Client: My target is a bacterial dinitrogenase iron-molybdenum cofactor biosynthesis domain-containing protein: MLIACATDNGTEFCIRHFGDAIYYDIYEIDSNSIVFINRIENTTEEEKKHADPNKAKGILSILKKENINIAITKVFGPNIKRISKKLLPVISENILIEESLNELQKNYDLLLNILSKSNHSYFDLLSNKEVILNE
My starting minibinder is: MWRRFPIPNLRAEGGRLRLALLQPAGDPALEEAFRRIARRARTRREALRAARAYLRRVGREDQPFMILPAN

The predicted pose of the binder on its target:
Amino acid sequence: MLIACATDNGTEFCIRHFGDAIYYDIYEIDSNSIVFINRIENTTEEEKKHADPNKAKGILSILKKENINIAITKVFGPNIKRISKKLLPVISENILIEESLNELQKNYDLLLNILSKSNHSYFDLLSNKEVILNE
Amino acid sequence: MWRRFPIPNLRAEGGRLRLALLQPAGDPALEEAFRRIARRARTRREALRAARAYLRRVGREDQPFMILPAN
Repeated sequence: MLIACATDNGTEFCIRHFGDAIYYDIYEIDSNSIVFINRIENTTEEEKKHADPNKAKGILSILKKENINIAITKVFGPNIKRISKKLLPVISENILIEESLNELQKNYDLLLNILSKSNHSYFDLLSNKEVILNE
Repeated sequence: MWRRFPIPNLRAEGGRLRLALLQPAGDPALEEAFRRIARRARTRREALRAARAYLRRVGREDQPFMILPAN
């Protein structure tokens, strides 16, 4: 499963809302491994001048197009319901990416089950529980 | 006071990635094997395969590990 970490520095989650991060660091999680794959940059002002006609899609469309299953950060903001329609949000109270991914990996089988059901939900990493989002 | 040598950054990828054991068992043989893998693997994919192959060989497929950006 592919996981996007919202971050400005690669070490800590961005503490602003999910869409405001400078980078989205992509990891692949398996039953016993976590592997950094690549970094997706949020668009810059300079790139916006020469951007793809679809620049208004926002980061969610980019992540969905790249087959990202999970987005993890500390704060999603008021758009968490919209985000949950495209991928599984994971809320991490711990801002350290390495520690949070280690904890998330312990829930690998549970996460596979949640993803297979396509519920509109988020996963709370502190409690290790899926929380259903009502429409 | 005796000290363990850390697992060095992967020689591959210009040292920009590191191999880390998660929830370590305090097993010196496992740590030494991962140090060897970090020095010898030519790619991230080779490091992943070597780590998995070693863990299977020693019956420790339950040992979690990461390949992640180095500081």
How does it sit?

Consultant: All structures and outcomes here are computed, not measured. The binder's third strand pairs with a target strand, Phe65 and Ile67 making backbone hydrogen bonds to target Asn32, Ile34 and Phe36. From the binder's second helix, Arg44 and Leu48 cover target Val35, while Arg52 forms a salt bridge with target Asp30. Each trial mutates the binder and is compared with the reference, the best design so far.

Client: Categorise Arg18→Tyr with Arg44→Tyr: predicted to be affinity-enhancing, reducing or neutral?

Consultant: Strongly affinity-reducing, by prediction, with no reliable pose. In the reference, loop residue Arg18 pairs with target Glu98, and Arg44 hydrogen-bonds to the backbone of target Phe36 and Ile37. Tyrosine lacks arginine's charge and flexibility, which may matter at either site.

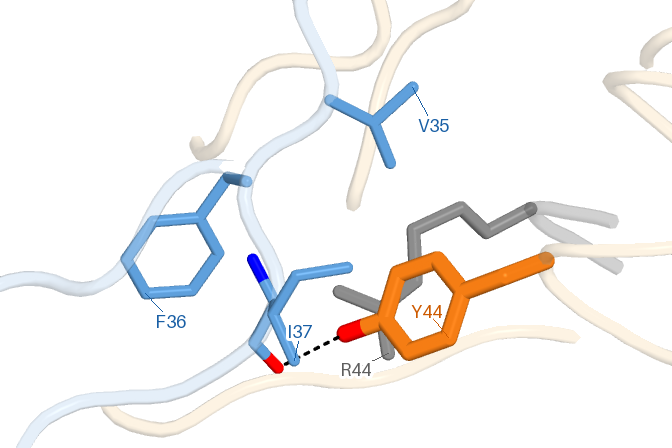
Arg44→Tyr beside target Val35, Phe36 and Ile37, with the old side chain gray, the new orange and the target blue. Each close-up shows one of several predicted models, with close polar atoms joined by dashes; the discussion ignores those that don't recur across predictions.

Client: Is the variant with Gln23→His, Ile67→Trp and Pro69→Ser predicted to bind weaker or stronger?

Consultant: Much weaker, most likely; the model finds no convincing placement. Gln23 has no steady contact to lose, but Ile67 rests on target Val35, and Pro69 on target Tyr27 and Phe36. Added bulk and lost nonpolar packing along the paired strand are plausible causes.

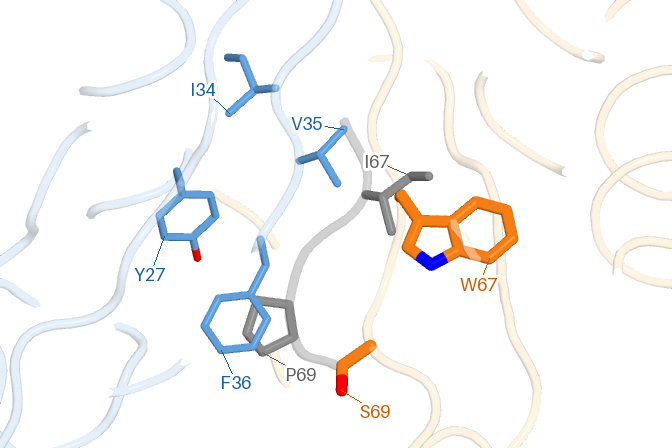
Ile67→Trp and Pro69→Ser laid onto the earlier pose, near target Tyr27, Val35 and Phe36.

Client: Do Ala20→Ile, Leu22→Phe and Gln63→Val give the target a stronger predicted partner?

Consultant: No, a predicted equivalent. On the second strand, Ile20 and Phe22 only graze target Glu98, and Val63 brushes target Asn32 as glutamine does. These positions seem peripheral.

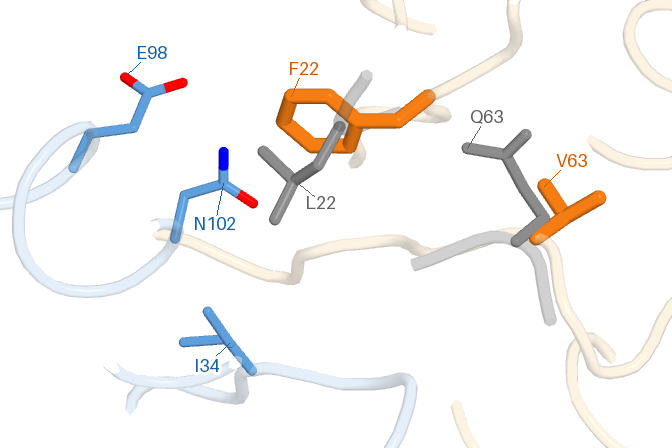
Leu22→Phe and Gln63→Val with target Ile34, Glu98 and Asn102.

Client: Suppose someone swaps in Ile67→Gln and Leu68→Ile. An upgrade?

Consultant: No, a large predicted downgrade, without a dependable pose. Glutamine puts a polar group where Ile67 meets target Val35, and isoleucine reshapes the side chain lying against target Glu98. Either could be responsible.

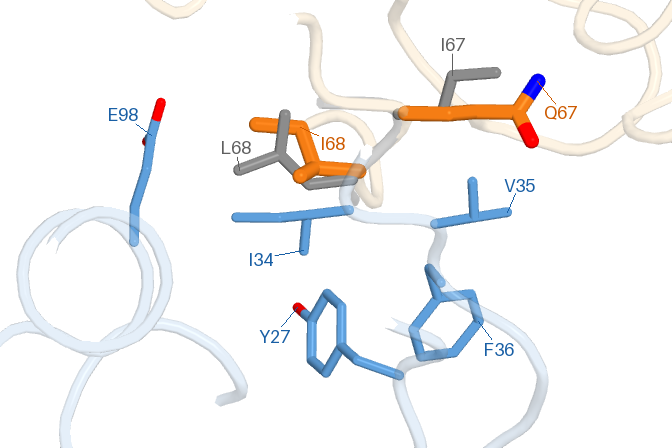
Ile67→Gln and Leu68→Ile with target Ile34, Val35, Phe36 and Glu98.

Client: How would you categorise Gln23→Arg with Leu55→Arg?

Consultant: Affinity-reducing, in the model. Arg23 gains a hydrogen bond to target Gln105, and Arg55 bonds to target Asn32, which leucine only skims. But the binder shifts, and Arg52 loses target Ser33. New hydrogen bonds need not improve the overall fit.

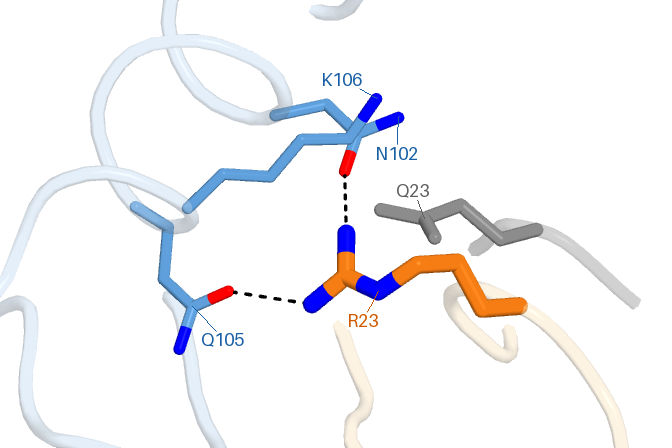
Gln23→Arg near target Asn102, Gln105 and Lys106.

Client: Is predicted binding weaker or stronger with Arg52→Lys and Glu61→Leu?

Consultant: Stronger, most likely, so this becomes the reference. Lys52 keeps the salt bridge to target Asp30 and moves its hydrogen bond from target Ser33 to Asn32. Leu61 retains its backbone bond to that asparagine. Lysine may suit this loop better, or removing a negative charge nearby may help.

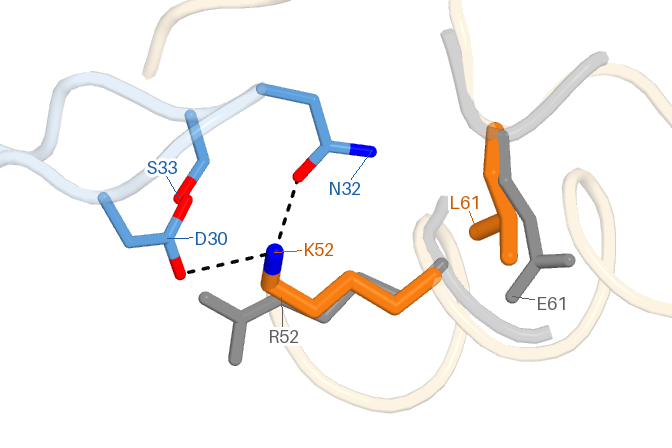
Arg52→Lys and Glu61→Leu with target Asp30, Asn32 and Ser33.

Client: Could you check whether Trp2→Phe with Pro69→Gly is expected to make a stronger partner?

Consultant: No, a far weaker one is predicted. First-strand Trp2 lies against target Glu98 and Asn102, whereas phenylalanine just grazes target Glu99. Gly69 hardly reaches target Phe36. Both smaller residues give up packing, and glycine may also loosen the strand.

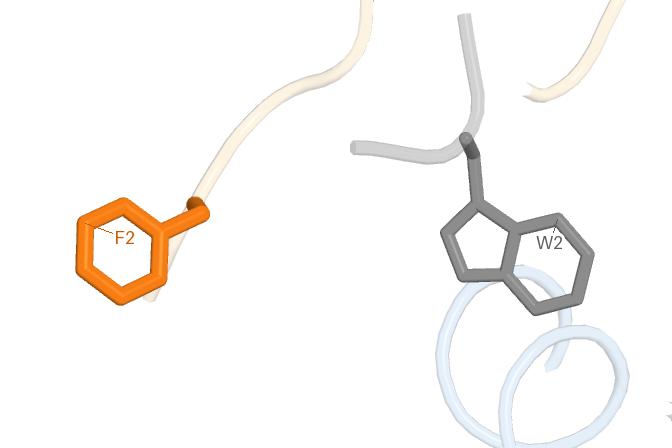
Trp2→Phe with the old binder laid onto the new pose, and no target residue close enough to draw.

Client: Would Leu55→Ile, Leu61→Phe and Pro69→Ile be an upgrade?

Consultant: No, a steep computed downgrade, with no trustworthy pose. Leu55 and Leu61 border target Asn32, while Pro69 sits against target Phe36. The replacements are all nonpolar, so shape may be the trouble.

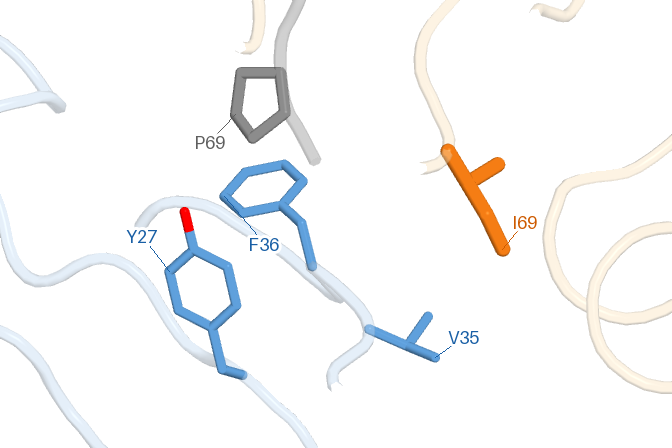
Pro69→Ile laid onto the earlier pose, near target Tyr27, Val35 and Phe36.

Client: Categorise Leu61→Met with Ile67→Phe.

Consultant: Predicted to be affinity-reducing. Both keep their backbone bonds, and Phe67 still covers target Val35. The contacts don't explain the loss.

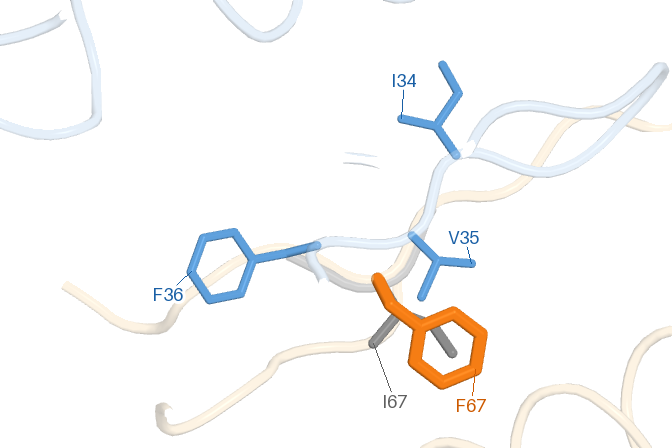
Ile67→Phe with target Ile34, Val35 and Phe36.

Client: Is the variant with Arg44→Met, Arg45→Ala and Lys52→Glu expected to bind weaker or stronger?

Consultant: Far weaker, most likely. Met44 retains some packing but no hydrogen bonds to the target backbone. The salt bridges from Arg45 to target Glu28 and Lys52 to target Asp30 vanish, and the pose moves. This acidic patch appears to prefer a positively charged helix.

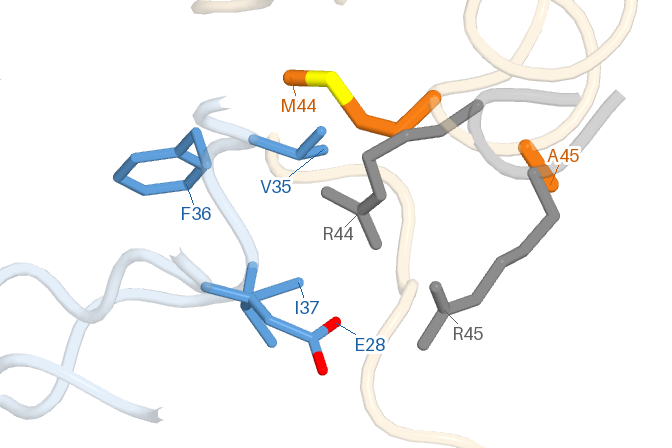
Arg44→Met and Arg45→Ala with target Glu28, Val35, Phe36 and Ile37.

Client: Do Lys52→Gln, Leu61→Phe and Phe65→Ile make a stronger partner in the model?

Consultant: No, a weaker one, by prediction. Neutral Gln52 still bonds to target Asn32 but forfeits the salt bridge, and Phe61 loses steady contact. Ile65 preserves strand pairing without phenylalanine's packing on target Asn32 and Ser33. Each loss could contribute.

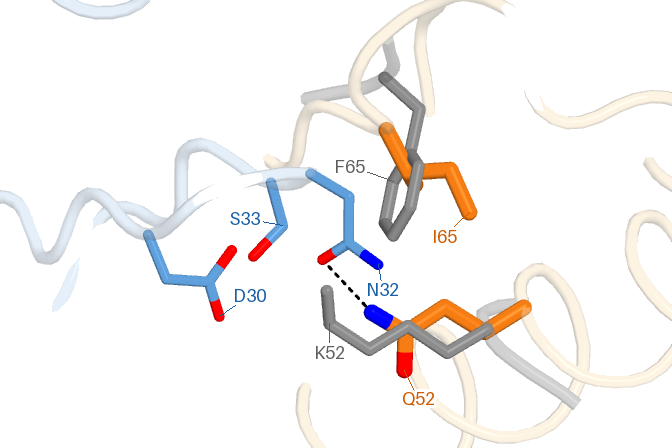
Phe65→Ile and Lys52→Gln with target Asp30, Asn32 and Ser33.

Client: Suppose we try Trp2→Tyr with Arg44→Pro. An upgrade?

Consultant: No, a modelled downgrade. Tyr2 hydrogen-bonds to target Glu98, but Pro44 only skims target Val35, Phe36 and Ile37. Proline can neither reach as far as arginine nor donate its hydrogen bonds.

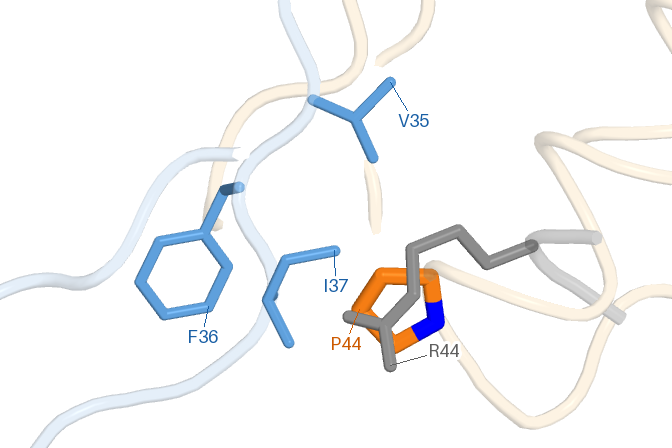
Arg44→Pro beside target Val35, Phe36 and Ile37.

Client: Which category for Trp2→Tyr with Leu17→Pro?

Consultant: Affinity-enhancing, by prediction, and both mutations enter the reference. Tyr2 trades tryptophan's packing for a hydrogen bond to target Asn102, suiting that polar helix surface. Pro17 gives up a faint touch on target Phe36. Elsewhere, Leu68 gains target Tyr27 and Arg18 loses its salt bridge. Since Tyr2 appears in both trials, Pro44 looks like the previous trial's liability.

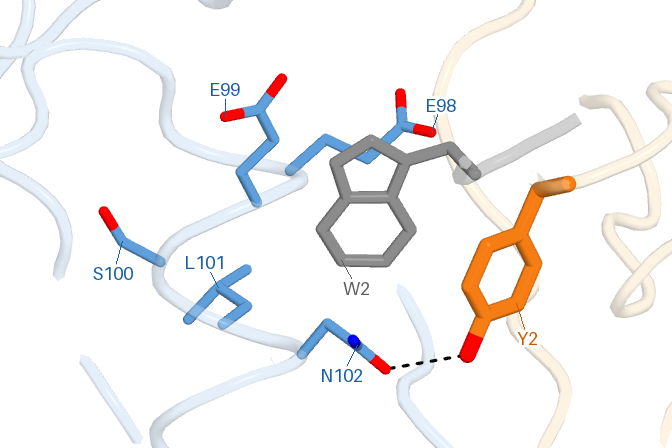
Trp2→Tyr near target Glu98, Leu101 and Asn102.

Client: Is computed binding weaker or stronger with Arg44→Ile, Phe65→Leu and Pro69→Asn?

Consultant: Much weaker, most likely, and no credible pose emerges. Isoleucine cannot make Arg44's hydrogen bonds, and the rings resting on target Ser33 and Phe36 are both gone. The blame cannot be divided.

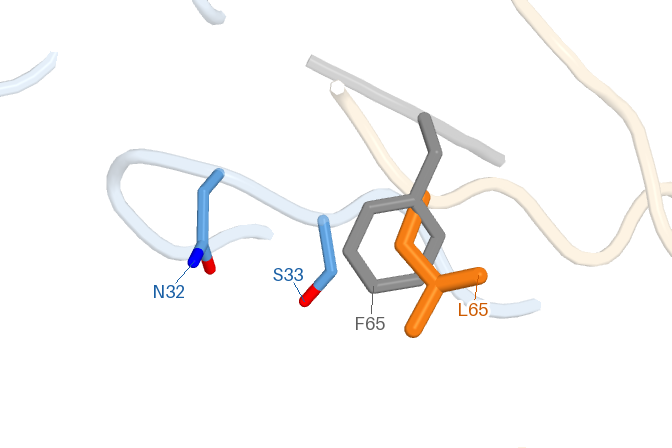
Phe65→Leu beside target Asn32 and Ser33.

Client: Could you check whether Met66→Trp with Ile67→Leu gives a stronger predicted partner?

Consultant: A far weaker one is expected. Trp66 extends methionine's contacts to target Tyr27 and Leu101 and hydrogen-bonds to target Asn102, while Leu67 keeps isoleucine's contacts. However, Leu68 loses target Tyr27 and Glu98, and Arg44 loses target Val35. The big ring may displace its neighbours, or leucine may suit the strand less.

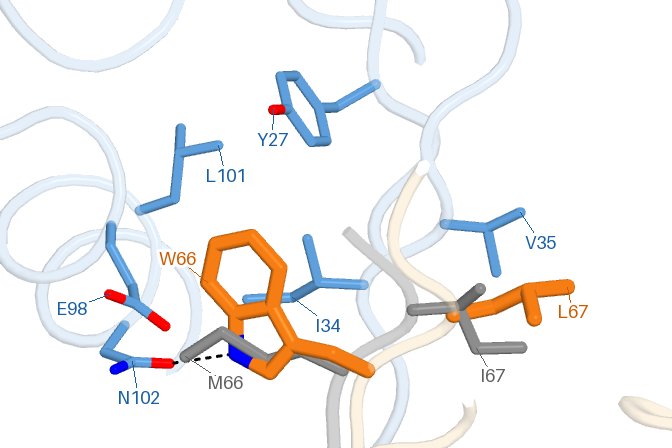
Met66→Trp and Ile67→Leu with target Tyr27, Ile34, Val35, Leu101 and Asn102.

Client: Would swapping in Leu22→Ile, Arg44→Pro and Leu48→His be an upgrade?

Consultant: No, a predicted downgrade. His48 stays on target Val35 and adds a bond to target Ser33, while Ile22 loses only a glancing contact. But Pro44 again lacks arginine's hydrogen bonds, and Met66 slips off target Ile34 and Glu98, probably outweighing that gain.

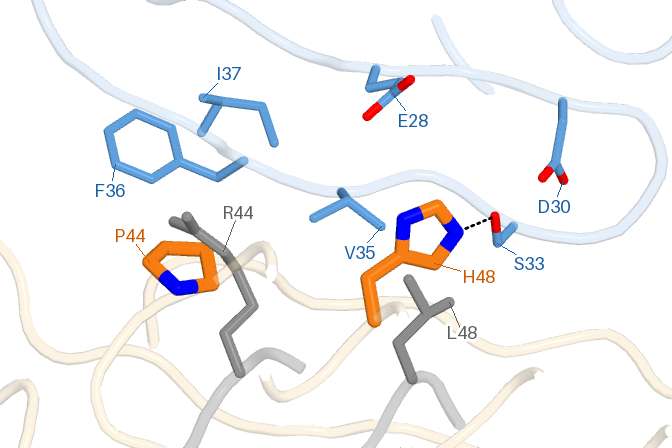
Arg44→Pro and Leu48→His with target Ser33, Val35, Phe36 and Ile37.

Client: Categorise Glu13→Ala, Leu48→Phe and Pro64→Asn.

Consultant: Affinity-enhancing, in the model, giving a new reference. Loop position 13 has no steady contact either way, and Phe48 covers target Val35 as leucine does. Where proline only brushes the target, Asn64 rests on target Asn32 and hydrogen-bonds to target Gln105 and the Ser33 backbone. Its amide plausibly drives the gain, though no trial isolates it. Arg44 loses its bond to target Phe36.

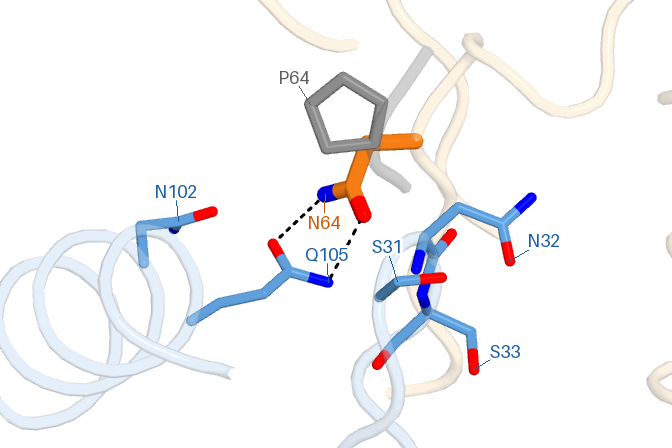
Pro64→Asn with target Asn32, Ser33 and Gln105.

Client: Which design is best overall?

Consultant: That one, with a confidently modelled interface and far better predicted binding than the start. It carries Trp2→Tyr, Glu13→Ala, Leu17→Pro, Leu48→Phe, Arg52→Lys, Glu61→Leu and Pro64→Asn.
Its sequence is: MYRRFPIPNLRAAGGRPRLALLQPAGDPALEEAFRRIARRARTRREAFRAAKAYLRRVGRLDQNFMILPAN

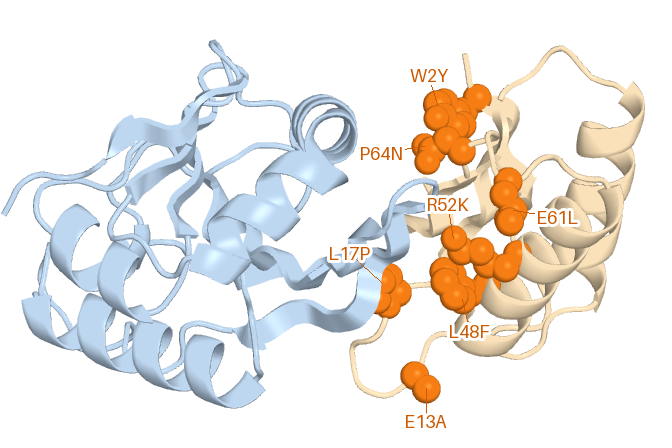
The whole final complex, target pale blue and binder pale orange, with side chains that differ from the start as orange spheres.

Client: So what does this target want from a binder?

Consultant: The predictions favor a strand paired with target Asn32 through Phe36, carrying aromatic Phe65, flexible Met66, branched Ile67, nonpolar Leu68 and compact Pro69. On the helix, they favor arginine at 44 to reach the target backbone, a hydrophobic residue at 48 over target Val35, and a positive charge at 52 facing target Asp30. At the polar rim, hydrogen bonders such as Asn64 seem welcome.

They disfavor stripping the helix of positive charge or enlarging the paired strand's side chains. Every variant replacing Arg44, Ile67 or Pro69 fares worse, although always alongside other mutations. Avoid buying a new contact at the cost of that central fit.